# Designing a minibinder for the Nocardia kinase RsbW

An arginine marks one end of the binding site on the serine-protein kinase RsbW from Nocardia, offering both a positive charge and a long side chain to pack against. The helical surface beyond it mixes hydrophobic and charged residues.

The target sequence is: MTTTRPSGLESPASRLELDFPATPDQLAEVRHTMQRWLAQCPLDERQAYDVLLAVGEACTNAIEHGHRGDGGTIRLRAVRDDAHLSITVADHGRWKAPDPSPDPMRGRGMAIIRALIPEVEVTISGSGTTVDMRLPLAHGRPTG

The starting minibinder, 89 residues long, is: PPLEGVEAERVAEDRVRIRARDAEVVLPREDAEDFLYLMQVVVRNAGGSTPAEMRFLFDKVEALFADLPEETRAQMRAVFDRLVEYLAQ

Structure prediction before any mutation:
């Protein structure tokens, strides 16, 4: 699907779309791209760091648990509006039958994501796993 | 998996010593595993982070260790600070 972007609009920073191979060597470039995009958003530095770290953990989980580092594609989508930033990290890895005993390393990554991001939803399907993250944008204005 | 600049050694059945340079802490095994994982997260993200940002992460997740004594948490922070210094060089 081709994306048509209107010329001259101020909202070129309202959406980020990245597709990249599910390999660890991609993480540094993805981080830098995300960091540059977040710098254009109305976020304070702490929010931007929280998002960057949570996205990194979600991508690491996708590489380690969905694709085993040797195949597939990760889709990173970020969308902001006046009130919220929404981020999706999705993989198309082959889903493995659930391990009846939880993997502590996988659980710890999610614990960190949930400590940093107020709303997190994980969706697991036959075609892969999606981590949806949502946070309010900093909006307070001092009355004055 | 071992972290550069950080050593971990089992010192009793359920106690692990974690050391970075001149700082160390002895933790129950599960807390040690959680702390080591946190440090791995910091290492993976160090290329785009300032030392201050890394220390903010520790502040946000310190609640995961709230059942540990205050002195132990202070020792954890000292170990964490040494890792941050190592990554900044």
């Amino acid at each position: 699907m081709t994306t048509t972007r209107p010329s001259g609009l101020e909202s070129p920073a309202s959406r980020l779309e990245l597709d990249f191979p599910a390999t660890p060597d991609q993480l540094a470039e993805v981080r830098h791209t995300m960091q540059r995009w977040l710098a254009q958003c109305p976020l304070d530095e702490r929010q931007a760091y929280d998002v960057l770290l949570a996205v990194g953990e979600a991508c690491t989980n996708a590489i380690e648990h969905g694709h085993r580092g040797d195949g597939g594609t990760i889709r990173l989508r970020a969308v902001r509006d006046d009130a919220h930033l929404s981020i999706t990290v999705a993989d198309h890895g082959r889903w493995k039958a659930p391990d009846p005993s939880p993997d502590p390393m996988r659980g710890r990554g999610m614990a960190i994501i949930r400590a940093l991001i107020p709303e997190v939803e994980v969706t697991i399907s036959g075609s892969g796993t999606t981590v949806d993250m949502r946070l309010p944008l900093a909006h307070g204005r001092p009355t004055g | 998996p071992p972290l550069e600049g950080v050593e971990a050694e089992r010192v009793a059945e359920d106690r692990v010593r974690i050391r970075a340079r001149d700082a160390e802490v002895v933790l129950p095994r599960e807390d040690a595993e959680d702390f080591l994982y946190l440090m791995q997260v910091v290492v993976r993200n160090a290329g785009g982070s300032t030392p201050a940002e890394m220390r903010f992460l520790f502040d946000k997740v310190e609640a995961l260790f709230a059942d540990l004594p205050e002195e132990t948490r202070a020792q954890m922070r000292a170990v964490f600070d040494r890792l941050v210094e190592y990554l900044a060089q």

All structures and binding outcomes here are computed predictions, with no experimental measurement behind them.

The binder meets the target with two helices and their connecting loop. The first helix runs past target Arg108, Ile112 and Glu57, and the second faces target Tyr49, Asp50, Leu53 and Leu116. Each round mutates the template, meaning the best binder so far.

## Round 1: Ser49 to Thr, Phe56 to Arg, Leu57 to Arg

In this variant, the binder's predicted hold on the target is much weaker. In the template, loop residue Ser49 touches target Tyr49, while on the second helix Phe56 has no steady partner and Leu57 rests against target Leu53 and Leu116. A charge beside those leucines is probably costly, but the variant has no reliable pose to inspect.

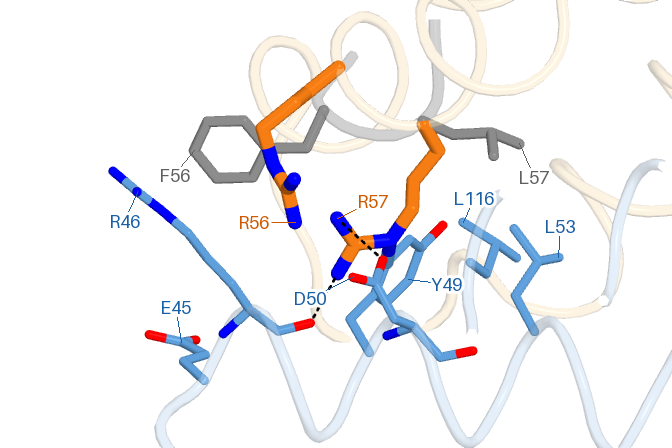
Leu57 to Arg and Phe56 to Arg near target Asp50, Leu53 and Leu116, with old side chains gray, new ones orange and target residues blue. Throughout, dashed lines are the polar contacts of just the one model drawn; the text goes by what most predictions agree on, which may be fewer bonds.

## Round 2: Val41 to Arg, Arg44 to His, Ser49 to Leu

This variant's predicted affinity decreases. On the template's first helix, Val41 lies against target Glu57 and Ile112, and Arg44 forms a salt bridge with that glutamate. Crowding the valine's position or losing the bridge could explain the result, although the new arrangement is uncertain.

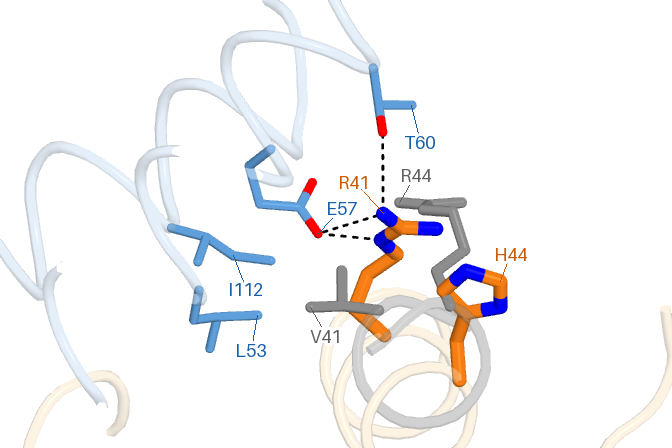
Val41 to Arg and Arg44 to His near target Glu57, Thr60 and Ile112.

## Round 3: Tyr37 to Lys, Gly48 to Val, Leu57 to Arg

Note that these mutations are expected to weaken the complex. Tyr37, on the first helix, ordinarily hydrogen-bonds to target Glu57 and nestles among target Met105, Arg108, Gly109 and Ile112. Lysine lacks that broad ring, and position 57 again becomes charged. Either could contribute, and no dependable pose emerges.

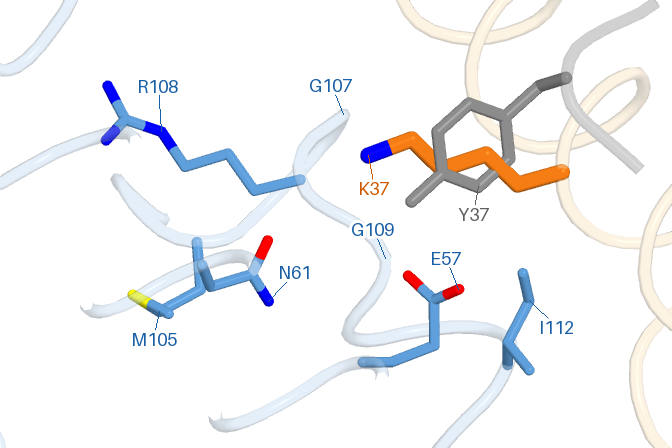
Tyr37 to Lys among target Glu57, Met105, Arg108 and Ile112.

## Round 4: Asp34 to Trp, Asn45 to Phe, Val61 to Leu

Provided these mutations are present, the binder's hold is predicted to loosen. In the template's first helix, Asp34 pairs with target Arg108 and Asn45 hydrogen-bonds to target Arg31, while second-helix Val61 grazes target Ala115. Bulky aromatics may suit the polar positions poorly, but the variant cannot be placed with confidence.

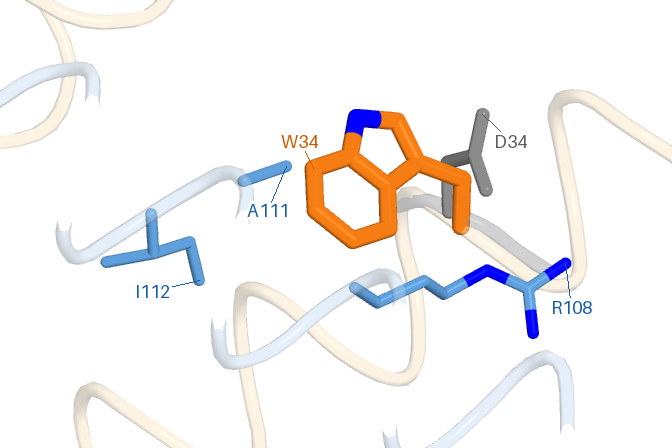
Asp34 to Trp, overlaid on the template's pose, near target Arg108, Ala111 and Ile112.

## Round 5: Glu33 to Gln, Arg44 to Asn, Asn45 to Glu

With these mutations, predicted affinity falls sharply. Glu33 and Arg44 lose the charges that pair with target Arg108 and Glu57, and an acid enters position 45, formerly against target Leu53. Without a trustworthy pose, these remain possible causes.

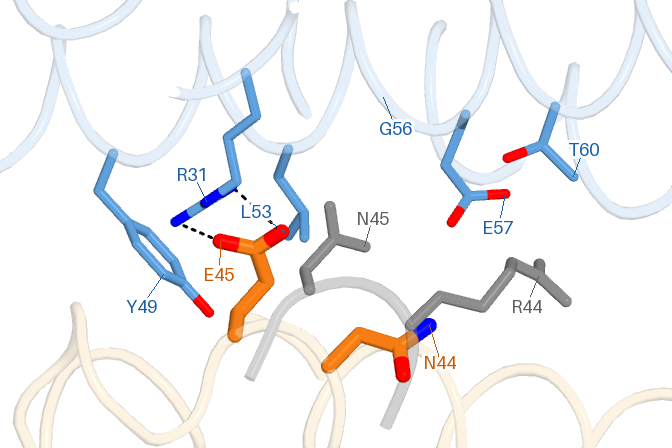
Asn45 to Glu and Arg44 to Asn near target Arg31, Leu53 and Glu57.

## Round 6: Leu57 to Lys

In the Leu57 to Lys variant, the binder's modelled hold is weaker. Its position on the target is unresolved, but this time a single mutation is responsible. Target Leu53 and Leu116 apparently prefer a hydrophobic neighbour, since burying a charge costs its favorable interactions with water.

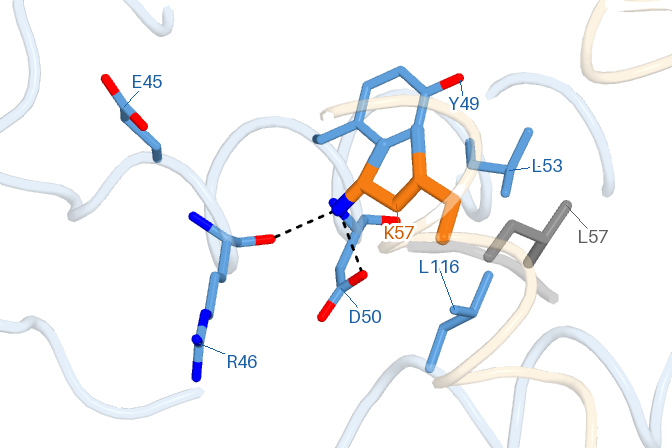
Leu57 to Lys beside target Leu53 and Leu116.

## Round 7: Val41 to Asp, Arg44 to Tyr, Met54 to Val

This variant's computed affinity decreases greatly. No clear pose results, but the template suggests that Asp41 would repel target Glu57 just as Arg44's compensating charge disappears. Met54, on the second helix, has only a glancing contact with target Tyr49 to lose.

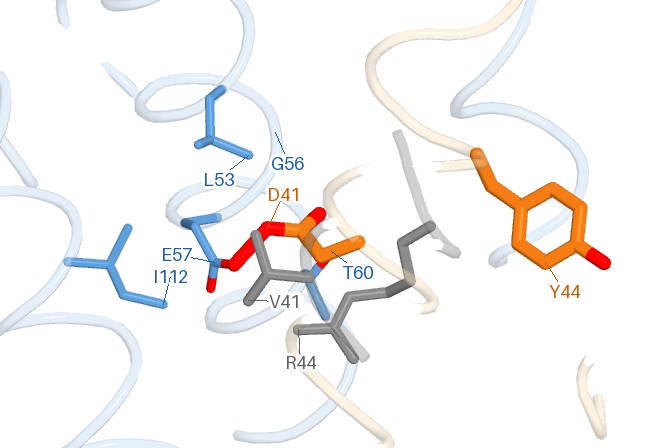
Val41 to Asp and Arg44 to Tyr near target Glu57, Thr60 and Ile112.

## Round 8: Glu33 to His, Arg44 to Lys, Glu53 to Asp

Note that these mutations are expected to leave the complex about as stable as before. Lys44 keeps the salt bridge to target Glu57, and Asp53 still touches target Tyr49. His33 gives up the bridge to target Arg108, which may therefore be dispensable. The starting design remains the template.

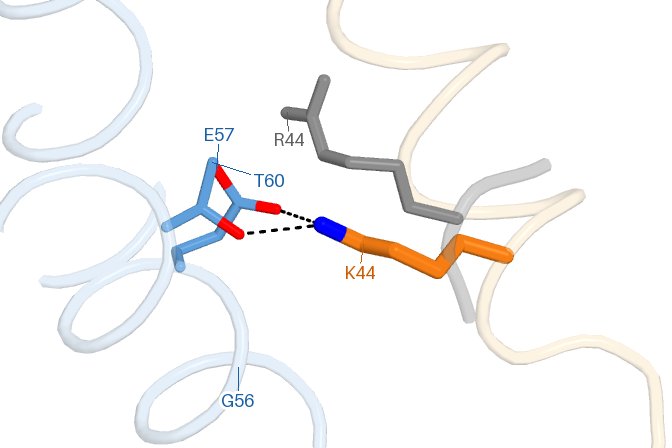
Arg44 to Lys beside target Glu57 and Thr60.

## Round 9: Glu33 to Arg, Gly47 to Leu, Lys60 to Gln

Provided these mutations are present, the binder's hold is predicted to loosen greatly. Second-helix Lys60 normally bridges to target Asp50 and leans on target Leu116, and glutamine lacks its charge. Arg33 may also repel target Arg108, and replacing Gly47 may strain the loop. The new pose is too uncertain to tell.

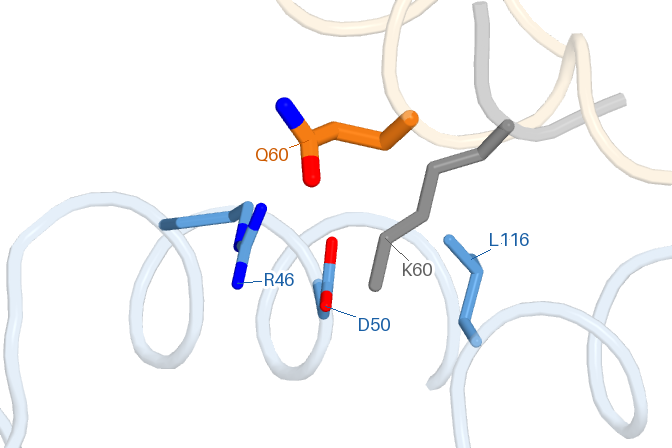
Lys60 to Gln near target Arg46, Asp50 and Leu116.

## Round 10: Phe56 to His

With Phe56 to His, predicted affinity rises. Where phenylalanine makes no lasting contact, histidine lies against target Arg46 and hydrogen-bonds to target Asp50. A ring with polar nitrogens seems better suited to this charged patch. His56 joins the template.

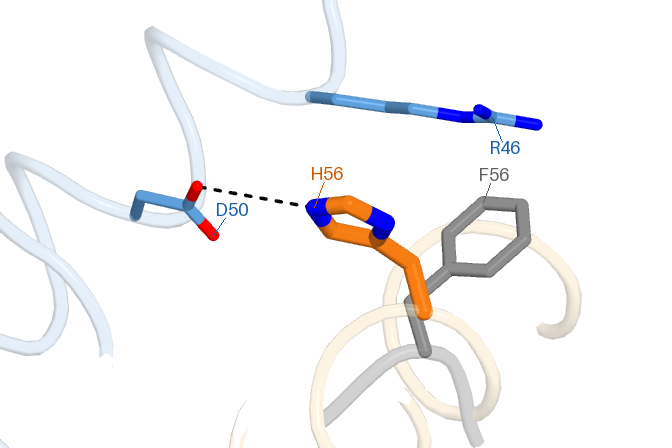
Phe56 to His beside target Arg46 and Asp50.

## Round 11: Arg44 to Pro, Leu57 to Tyr, Leu64 to Tyr

In this variant, the binder's predicted hold is much weaker. Proline removes the bridge to target Glu57 and tends to disrupt helices. Tyrosines may be too large where Leu57 meets the target's leucines and Leu64 meets target Ala111, though no reliable pose confirms this.

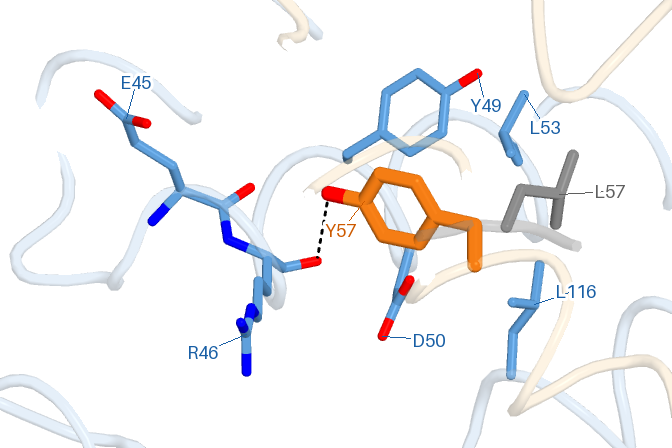
Leu57 to Tyr near target Tyr49, Leu53 and Leu116.

## Round 12: Glu33 to Asp, Asp34 to Ser, Gly48 to Tyr

This variant's predicted affinity increases greatly. In the loop, Gly48 only brushes target Gln35, whereas Tyr48 packs against target Arg31, and Ser49 gains a hydrogen bond to target Tyr49. Asp33 retains a salt bridge with target Arg108, while Ser34 gives one up. An aromatic ring against arginine is a plausible source of the gain, but is not tested alone. All three mutations enter the template.

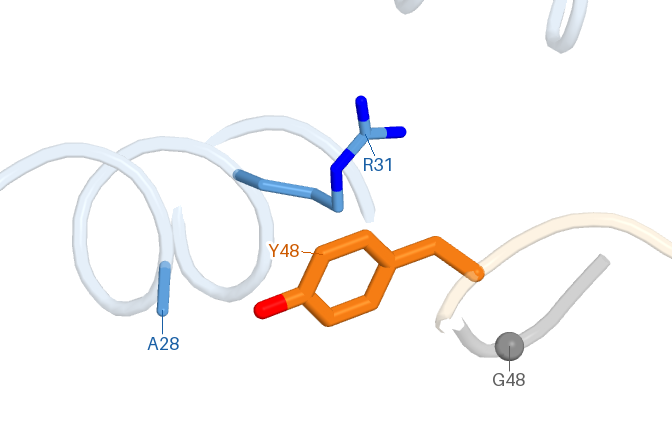
Gly48 to Tyr near target Ala28 and Arg31, with the old binder overlaid on the new pose.

## Round 13: Glu30 to Asp, Glu53 to Gln, Ala63 to Pro

Note that these mutations are expected to strengthen the complex. First-helix Asp30 forms a salt bridge with target Arg108, which Glu30 scarcely contacts. On the second helix, Gln53 stays against target Tyr49, and position 63 still has no steady partner. Their separate contributions are unknown, and all three carry forward.

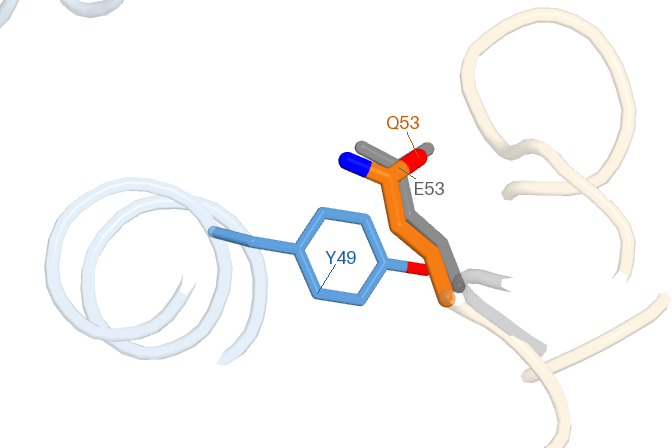
Glu53 to Gln beside target Tyr49.

## Round 14: Tyr37 to Lys, Tyr48 to Val, Gln53 to Ala

Provided these mutations are present, the binder's hold is predicted to loosen greatly. Lys37 bridges to target Glu57, but Arg44 loses its own bridge, and the ring's packing against target Met105, Arg108 and Gly109 disappears. Val48 trades target Arg31 for target Gln35 and Tyr49, and Ala53 hardly reaches the latter. The new ion pair apparently cannot offset these losses.

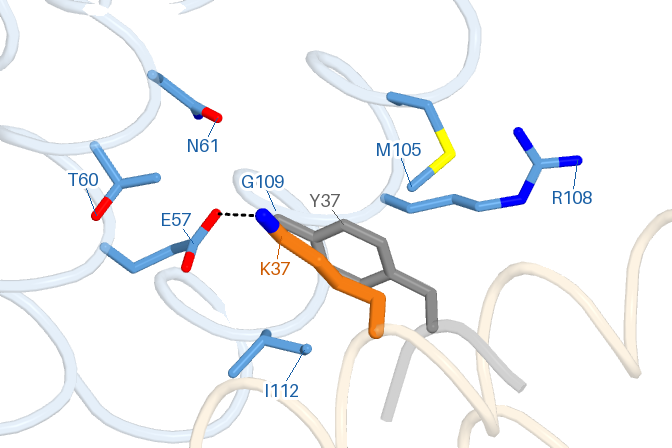
Tyr37 to Lys among target Glu57, Met105, Arg108 and Ile112.

## Round 15: Lys60 to Trp

With Lys60 to Trp, predicted affinity falls steeply. Tryptophan settles against target Arg46, abandoning both the salt bridge to target Asp50 and the contact with target Leu116. Lysine probably fits because it offers a charged tip on a hydrophobic stem.

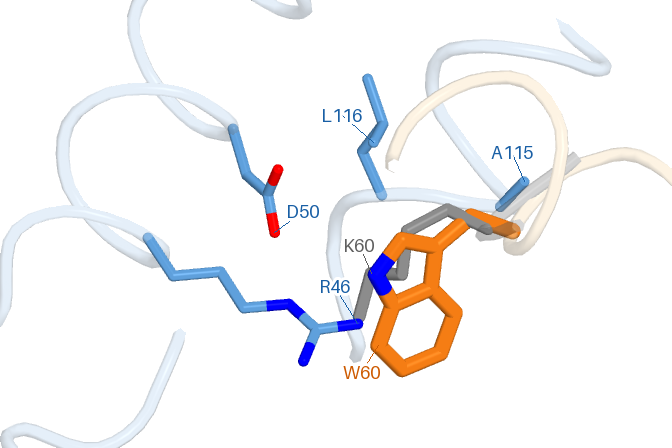
Lys60 to Trp near target Arg46, Asp50 and Leu116.

## Round 16: Val41 to Trp, Leu57 to Met, Lys60 to His

In this variant, the binder's modelled hold is weaker. Trp41 leaves target Glu57 and reaches target Leu53 and Leu116, while Met57 loses touch with the latter. His60 replaces the salt bridge to target Asp50 with hydrogen bonds to that acid and the backbone of target Ala115. The rearranged contacts seem a poor exchange.

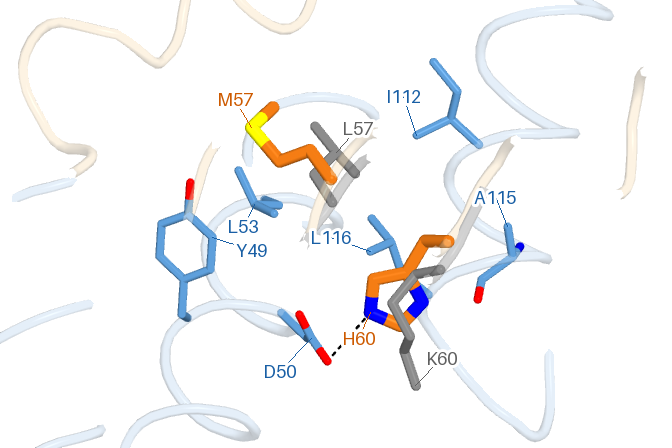
Lys60 to His and Leu57 to Met near target Asp50, Leu53, Ala115 and Leu116.

## Round 17: Leu38 to Lys, Arg44 to Glu, Lys60 to Arg

This variant's computed affinity decreases sharply. Glu44 now sets a negative charge beside target Glu57. Arg60 keeps the bridge to target Asp50 but approaches target Arg46. These repulsions probably outweigh any benefit from first-helix Lys38 packing against target Ile112.

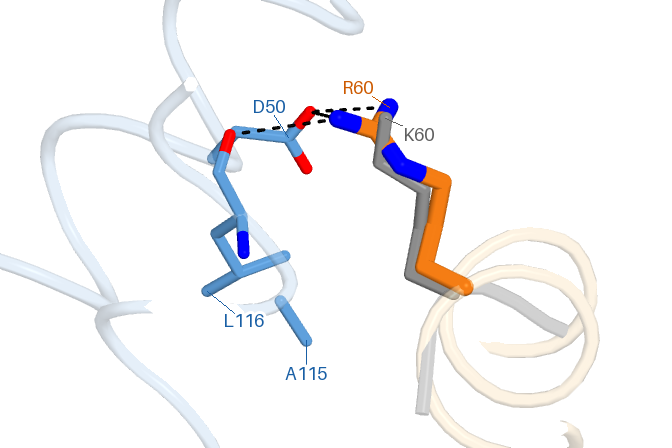
Lys60 to Arg near target Asp50, Ala115 and Leu116.

## Round 18: Gln53 to Ala

Note that Gln53 to Ala is expected to weaken the complex. Alanine still touches target Tyr49 and adds target Arg46, so its own contacts do not explain the decline. The cause may be indirect: among several shifts elsewhere, Ser49 and His56 lose their hydrogen bonds to target Tyr49 and Asp50.

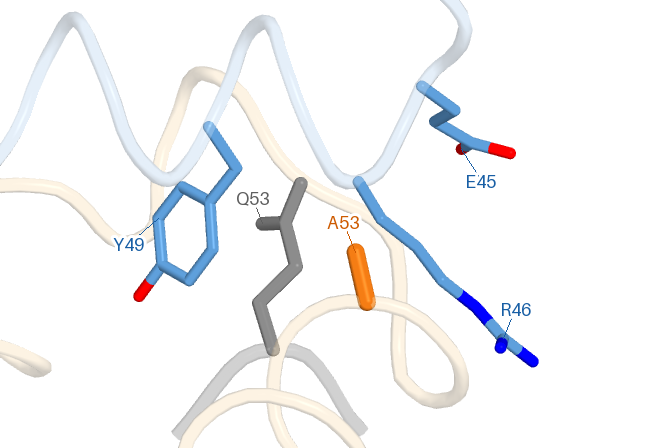
Gln53 to Ala near target Glu45, Arg46 and Tyr49.

## Round 19: Asp33 to Ala

With Asp33 to Ala present, the binder's grip is predicted to hold about steady. Both position 33 and Asp30 lose their salt bridges to target Arg108, suggesting that these pairs contribute little. The template keeps Asp33.

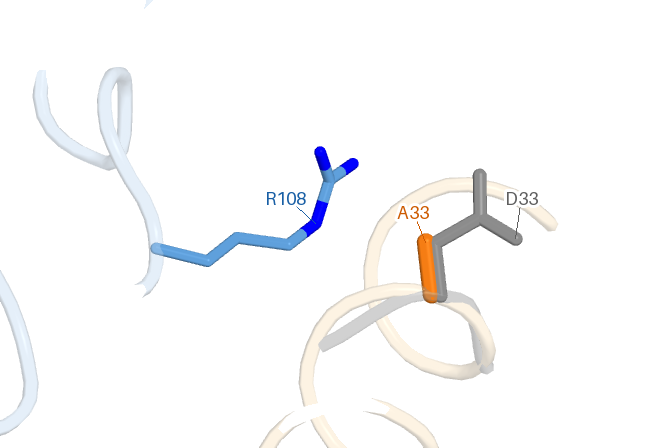
Asp33 to Ala beside target Arg108.

## The final design and what the target wants

The best design comes from round 13 and is predicted to bind far better than the start. It carries Glu30 to Asp, Glu33 to Asp, Asp34 to Ser, Gly48 to Tyr, Glu53 to Gln, Phe56 to His and Ala63 to Pro.

Its sequence is: PPLEGVEAERVAEDRVRIRARDAEVVLPRDDADSFLYLMQVVVRNAGYSTPAQMRHLFDKVEPLFADLPEETRAQMRAVFDRLVEYLAQ

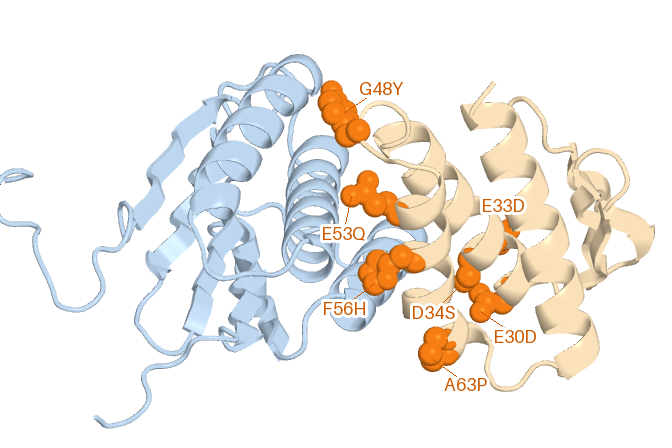
The final complex, with the target pale blue, the binder pale orange and side chains that differ from the start as orange spheres.

On the binder's first helix, the predictions favor aromatic Tyr37 against target Met105, Arg108 and Ile112, a compact hydrophobic residue at 41, and arginine or lysine at 44 facing target Glu57. In the loop they favor Tyr48 against target Arg31 and a small hydrogen-bonding Ser49. These preferences are inferred from combined mutations.

Single mutations give clearer evidence on the second helix, favoring glutamine over alanine at 53, polar His56 and positive Lys60 around target Asp50, and hydrophobic Leu57 against target Leu53 and Leu116.

The predictions argue against charges at 41 or 57, an acid or proline at 44, lysine at 37 and a bulky ring at 60. Conspicuous as target Arg108 is, a salt bridge to it from position 33 appears optional.